Student: What surface of the target does this nanobody cover?

Tutor: Mostly a face of beta strands, together with neighboring loops and a helical stretch, in a DUF5655 domain-containing protein from Sphaerochaeta. Every structure and binding effect we discuss is a computer prediction, with nothing measured.

Student: The target sequence is: MEADDFFSGYPQAKNLFEEIMYKISYLGAIRLEISKSQISLIGQSTFAYFWIPSRYLKGKSVAPLVLSIPLSYHDETVPWKEVTKIQEHWFMHHLEIWEKTSFTNSVLSVLATAFTGGKPIEK

The starting nanobody is: QVQLQESGGGLVQAGGSLRLSCAVSGIDSFILAMYWYRQAPGKQRELVAIISGGGRTEYADSAKGRFTISRDNTKNTVYLQMDNLKPEDTAVYYCNAETMDGSYWGQGTQVTVSS

This is the structural model for those sequences.
């Protein structure tokens, strides 16, 4: 599945995704894995996920896009919607992306950190 | 109200197989990923397997090659197929659903592998 197919019918989400991909292009090679439900960003391992809430939450006022970032620590520099401890040294951070101004310097810094230290399952 | 219900645990001989199920209900938000954890007596809870909302799977080293996580989105159910079971797999197995509003745990199902 290509990104154009994933964002079909969701042009606002597409515009936001393209903006953040532009802003983080300096990090290096990023592979995309695109499914019906989400886009995974892969450096050495998966470091971020994007998904479209309105595809699943009909009749509700929801953000156009959600960014989810695994880190080895609980970040407190971004006003995350939710932070969940998956395991010791593995925290999933969820950010609602309402507009391009949501991509603050703190968010970009966290993405850079996740890109260098993304966390697969390990002991 | 969100509920996760595990089933399929039990007693099995070493080398045998079990299939665990986790039925999810009451969630009105997107499930980013589903997880299986286990906790053996006197040990810390450990992650066993992940399946993302897109179907990407990952496994702990102890599970690779023997366990398979899968899901059926039409039933909102996640499975853990466990093959070639060993006594060290004896534990309570828990499922967990990750959403943007938090994560949710099941009550657990006991798996006991006899030698």

I number each chain sequentially, without an antibody scheme. What does F30L do, in the binder's CDR1?

Tutor: It is far inferior to the starting design by the score. F30 rests against target S37, W51 and Y56, whereas the leucine variant cannot be placed reliably. Leucine is hydrophobic too, but probably lacks the broad, flat face that suits those aromatic neighbors.

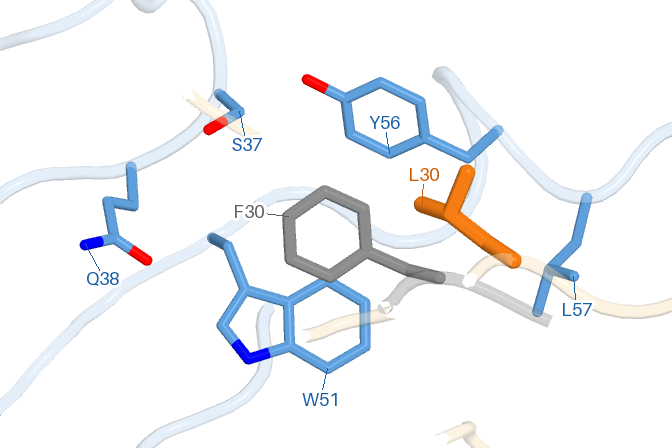
F30L near target S37, W51 and Y56, with the old side chain gray, the new one orange and target residues blue. The close-ups each come from a single predicted structure, whose polar contacts are dashed; some don't hold up in repeat predictions, and the text doesn't count them.

Student: And T99D, in CDR3?

Tutor: By the score, it is greatly inferior. T99 only grazes target H94, yet with aspartate the binding arrangement becomes uncertain. So light a contact does not explain the result; an extra charge beside the binder's E98 might disturb the loop.

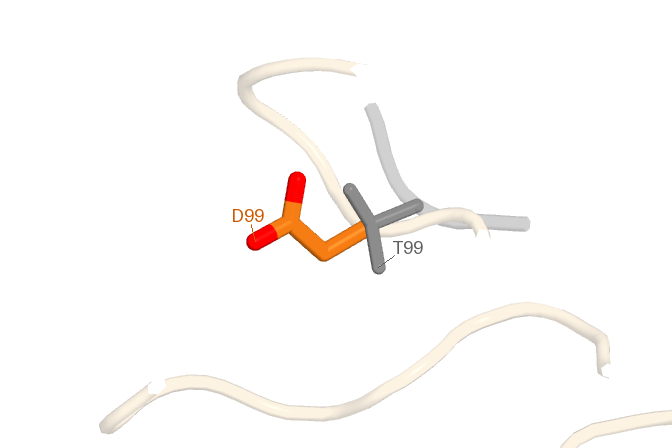
T99D, with no target residue close enough to be drawn.

Student: What about L32G in CDR1, with S52G and Y59I in CDR2?

Tutor: That combination is far inferior by the score. L32 lies against target Y49 and M92, while S52 brushes target Q38 and Y59 brushes target I121. No dependable complex emerges afterward. Glycines remove side chains and may loosen the loops, but we cannot single out one substitution.

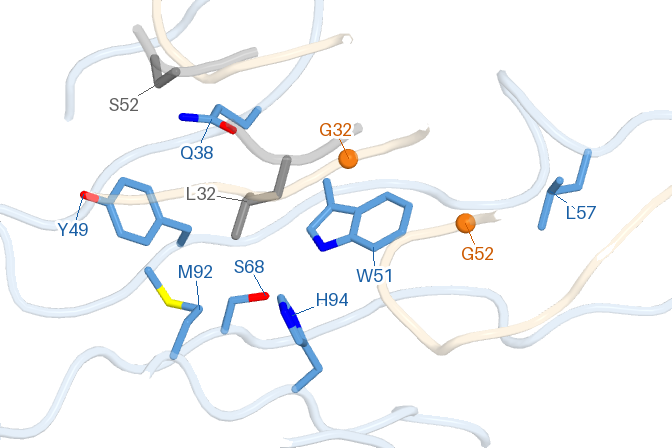
L32G and S52G amid target residues including Q38, Y49 and M92.

Student: Suppose the step combines L32M, R56K in CDR2 and M100L in CDR3?

Tutor: The score rates it inferior, and its placement is uncertain. Besides altering L32, it replaces R56, which touches target E33 and I42, and M100, which touches target W51, V66, K81 and H94. Each substitution keeps the residue's general chemistry, so shape may be the problem, though the effects are inseparable here.

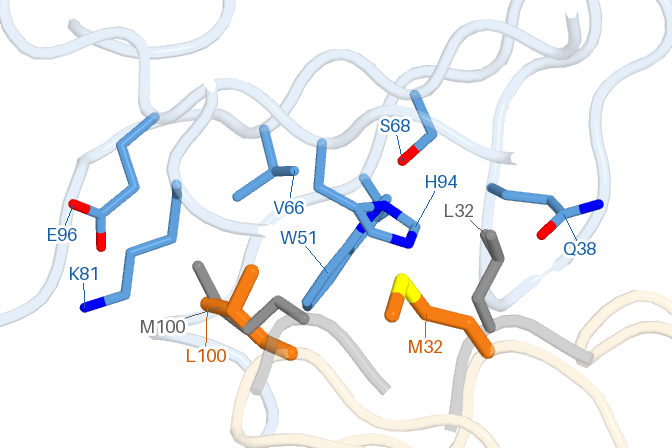
M100L and L32M near target W51, V66, K81 and H94.

Student: How does F30I fare?

Tutor: It is inferior by the score, though less severely than F30L. The ring that meets target S37, W51 and Y56 is gone, and the pose is again unresolved. Both aliphatic replacements fall short, suggesting that this patch prefers an aromatic partner.

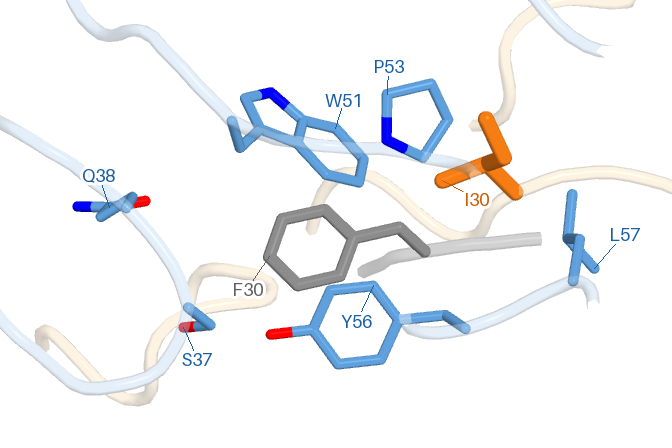
F30I beside target S37, W51, P53 and Y56.

Student: What happens with D28F, in CDR1?

Tutor: The variant is inferior by a wide margin in the score. D28 has no consistent target contact at this stage, so the contacts do not explain why the modelled complex becomes unreliable. Trading a charged group for an exposed hydrophobic ring may be unfavorable near target K60.

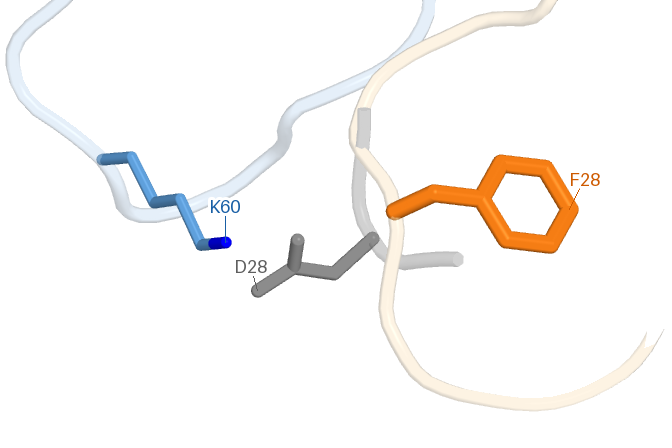
D28F near target K60, with the variant laid onto the earlier design's pose.

Student: Next is L32M with R56K and, in CDR1, A33W.

Tutor: This is far superior by the score and becomes the best design so far, with all three substitutions carried forward. A33 has no lasting contact, but W33 spreads across target Y49, W51, S68, M92 and H94. Binder residue 32 moves from target Y49 and M92 to W51 and H94. K56 forms a salt bridge with target E33, where arginine simply lay against E33 and I42.

The pose also shifts. Framework residue L47 gains target Q87, while the binder's F30, E98 and M100 lose contact with target S37, M92 and W51, respectively.

Student: Is the tryptophan responsible?

Tutor: Plausibly, since a large ring suits that aromatic and hydrophobic patch. But the earlier step with L32M and R56K also carried M100L, so comparing them does not isolate A33W.

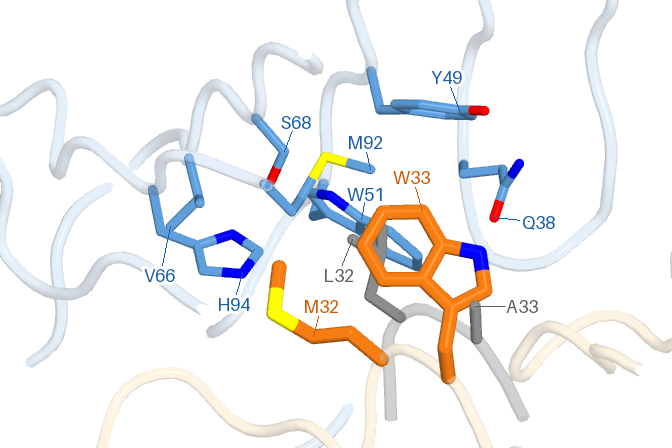
L32M and A33W against target Y49, W51, S68, M92 and H94.

Student: On that new background, what does M100Q do?

Tutor: By the score, it is much inferior to the best design so far. M100 now nestles among target V66, K81, H94 and E96; with glutamine, no clear pose remains. Despite the charged neighbors, the site seems to prefer a nonpolar chain, which can lie along valine and the hydrocarbon parts of lysine and glutamate.

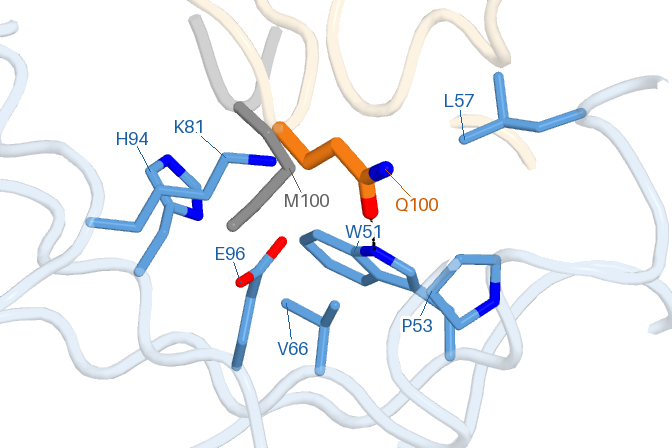
M100Q among target V66, K81, H94 and E96.

Student: And Y35A, in CDR1?

Tutor: Far inferior, by the score. Y35 leans on target I86, and the alanine variant has no trustworthy placement. A methyl group probably cannot cover that hydrophobic side chain as the ring does.

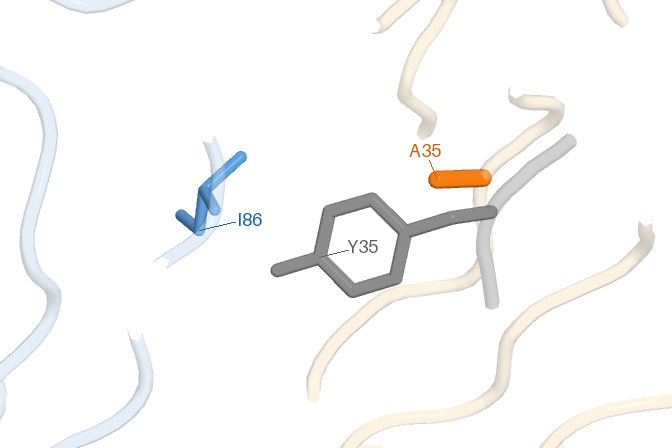
Y35A opposite target I86.

Student: What about M32I?

Tutor: It proves markedly inferior by the score. Isoleucine still touches target W51 and H94, as methionine does, although the binder's M100 loses target E96. That hardly explains so large a drop. Isoleucine branches close to the backbone, which may fit this loop poorly.

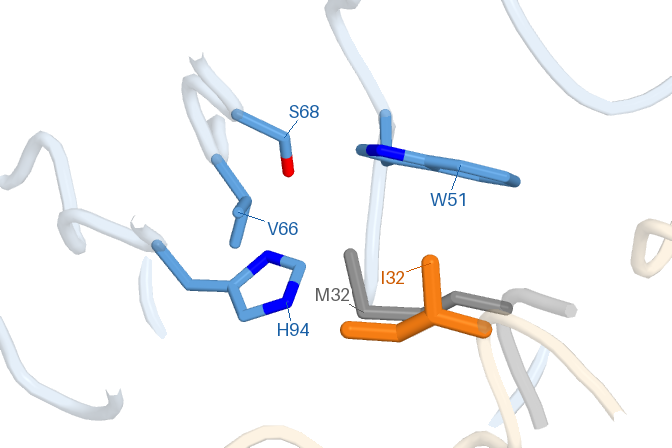
M32I beside target W51, V66, S68 and H94.

Student: How about Y35L together with D101T and S103T in CDR3?

Tutor: The score marks this set as greatly inferior, and the complex is poorly defined. It removes the ring against target I86 and the salt bridge from D101 to target K81, and alters S103, which skims target T84. Either of the first two losses could matter, but their shares are unknown.

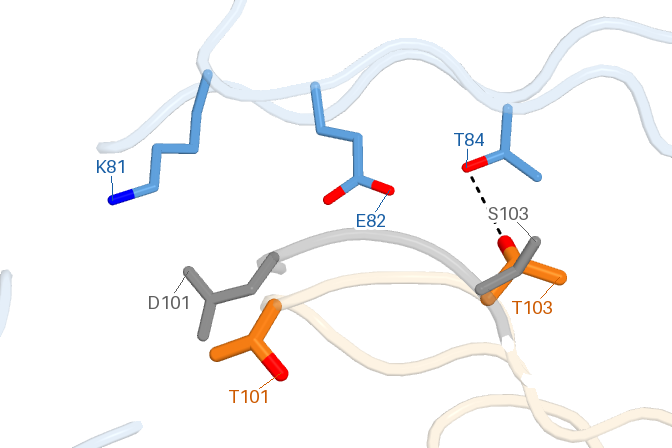
D101T and S103T near target K81, E82 and T84.

Student: And Y35S alone?

Tutor: It too is far inferior by the score, with no settled pose. Serine keeps a hydroxyl but lacks the ring that covers target I86. Taken with alanine, this suggests that tyrosine's bulk matters here.

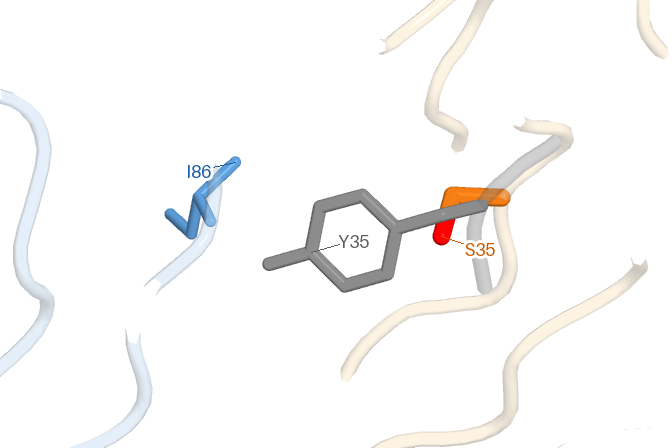
Y35S opposite target I86, with the variant laid onto the earlier design's pose.

Student: What comes of W33S?

Tutor: A design that is much inferior by the score. W33 spans target Y49, W51, S68, M92 and H94, and with small, polar serine the binder cannot be positioned with confidence. This single substitution supports the inference that tryptophan anchors the current interface.

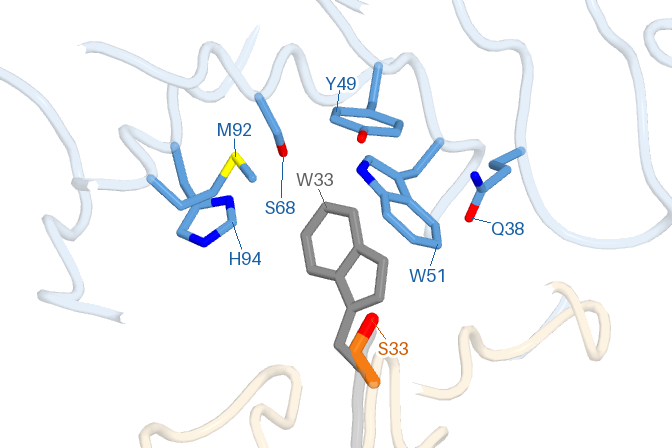
W33S near target Y49, W51, M92 and H94, with the variant laid onto the earlier design's pose.

Student: How does M32F compare?

Tutor: It is about level by the score, so M32 stays. Phenylalanine keeps target W51 and H94 and adds V66, while the binder's F30 gains target P53. There appears to be room for a ring, but additional contacts do not guarantee better predicted binding.

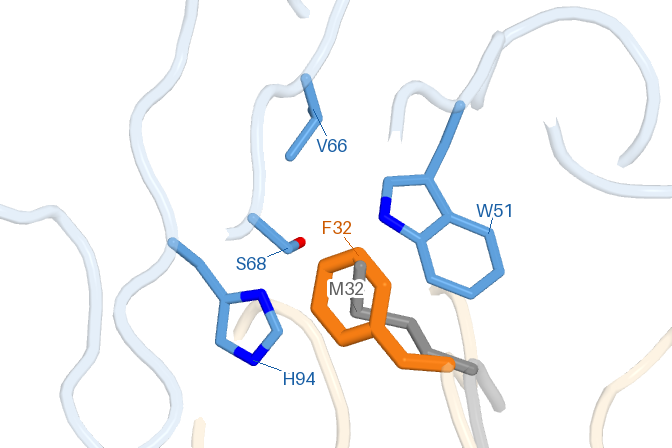
M32F beside target W51, V66 and H94.

Student: What about E98K, in CDR3?

Tutor: By the score, it is heavily inferior. E98 hydrogen-bonds to target T84 and H94 and also rests against T84, whereas the lysine variant has no convincing pose. Lysine reverses the charge and cannot accept hydrogen bonds, which probably breaks that pairing.

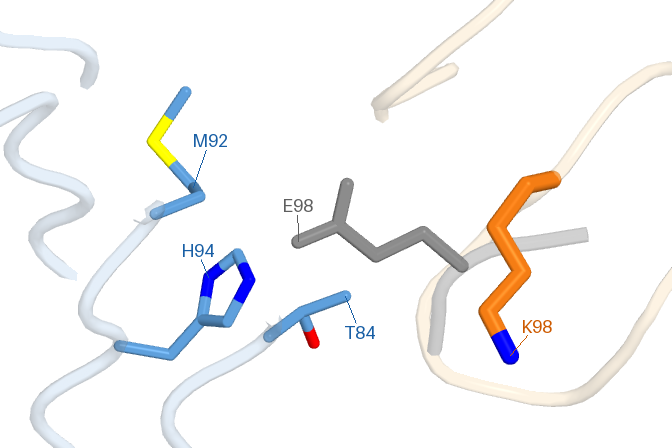
E98K near target T84, M92 and H94.

Student: And S52A?

Tutor: It is superior by the score and joins the best design so far. Alanine, like serine, only brushes target Q38, but the binder's F30 gains target P53. M32F adds that same contact without a benefit, so the contacts leave the gain unexplained. Removing the hydroxyl may help the loop settle.

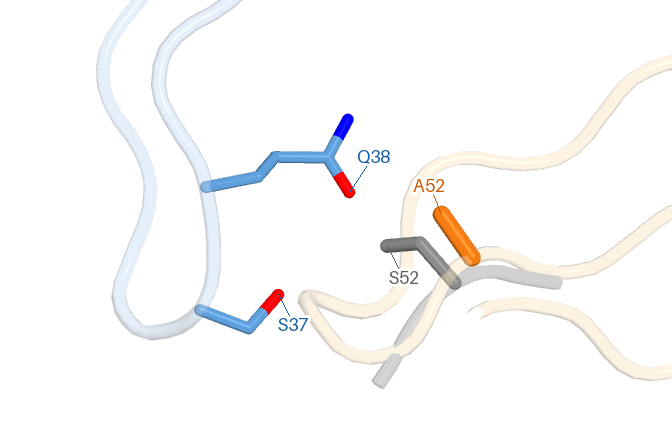
S52A near target S37 and Q38.

Student: With A52 in place, what does G53R do in CDR2?

Tutor: The score finds it superior, so R53 is kept too. Glycine scarcely reaches target S37, while arginine lies against both S37 and Y56. Its long chain and flat, charged tip are well suited to a tyrosine ring, which may account for the gain.

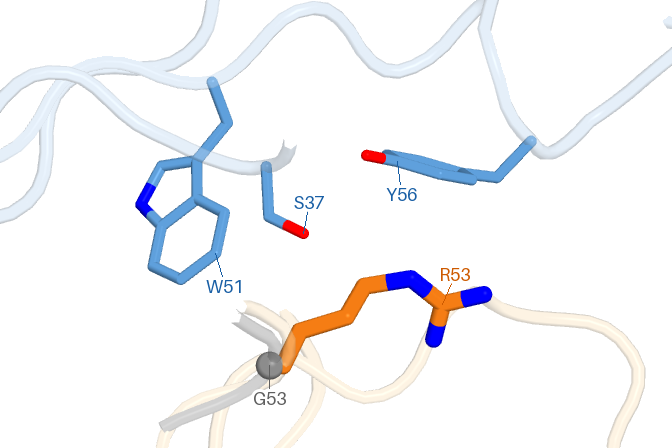
G53R beside target S37, W51 and Y56.

Student: What about I50R, R53K and Y59R together, all in CDR2?

Tutor: They are far inferior by the score, leaving the pose in doubt. I50 sits against target W90, R53 meets target S37 and Y56, and Y59 has no regular contact. Putting a charge at the hydrophobic contact, losing arginine's flat tip or crowding positive charges could each contribute.

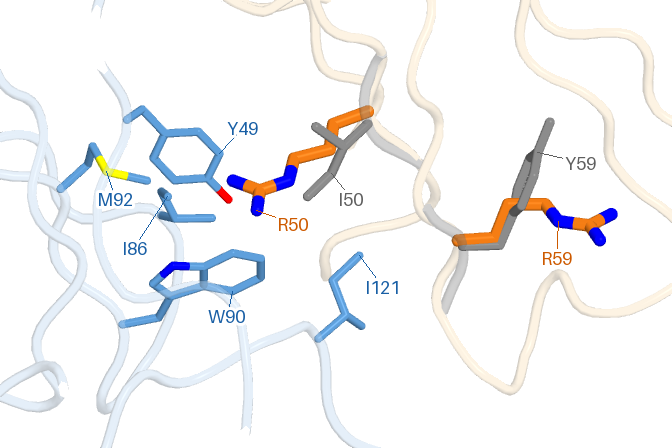
I50R and Y59R near target I86, W90 and I121, with the variant laid onto the earlier design's pose.

Student: Which design is best overall?

Tutor: The one carrying L32M, A33W, S52A, G53R and R56K. It is far superior to the start by the score, and its interface is predicted with confidence. Its sequence is: QVQLQESGGGLVQAGGSLRLSCAVSGIDSFIMWMYWYRQAPGKQRELVAIIARGGKTEYADSAKGRFTISRDNTKNTVYLQMDNLKPEDTAVYYCNAETMDGSYWGQGTQVTVSS

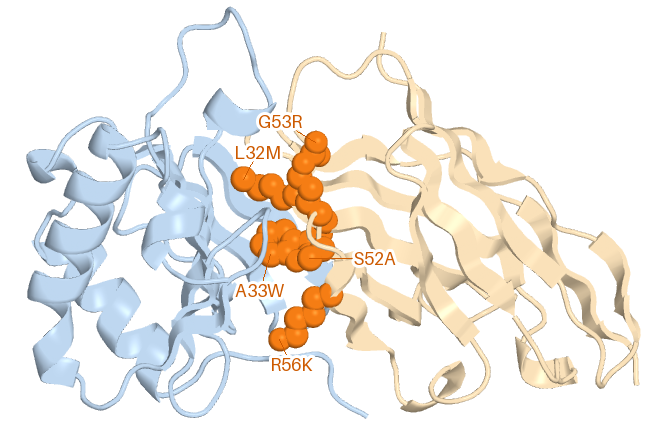
The whole final complex, with the target pale blue, the binder pale orange and side chains that differ from the start as orange spheres.

Student: So what does this target want from a binder?

Tutor: The predictions favor an aromatic and hydrophobic center. That means binder W33 against target Y49, W51 and M92, binder F30 against target W51, P53, Y56 and L57, and binder Y35 over target I86. Binder position 32 takes methionine or phenylalanine beside target W51 and H94. The binder's M100 supplies a flexible nonpolar chain near target V66, and its I50 meets target W90.

Around that center, they favor matched polar groups. Binder E98 hydrogen-bonds to target T84 and H94, and framework Y37 to the backbone of target I86. Binder D28, K56 and D101 form salt bridges with target K60, E33 and K81, respectively, though the Y37, K56 and D101 contacts are never tested alone. In CDR2, alanine is preferred at 52, and arginine at 53 to reach target Y56.

They disfavor losing the rings at binder positions 30, 33 and 35, as well as isoleucine at 32, glutamine at 100 and charge reversal at 98. D28F and T99D are also best avoided: even a residue with little target contact can matter to predicted binding.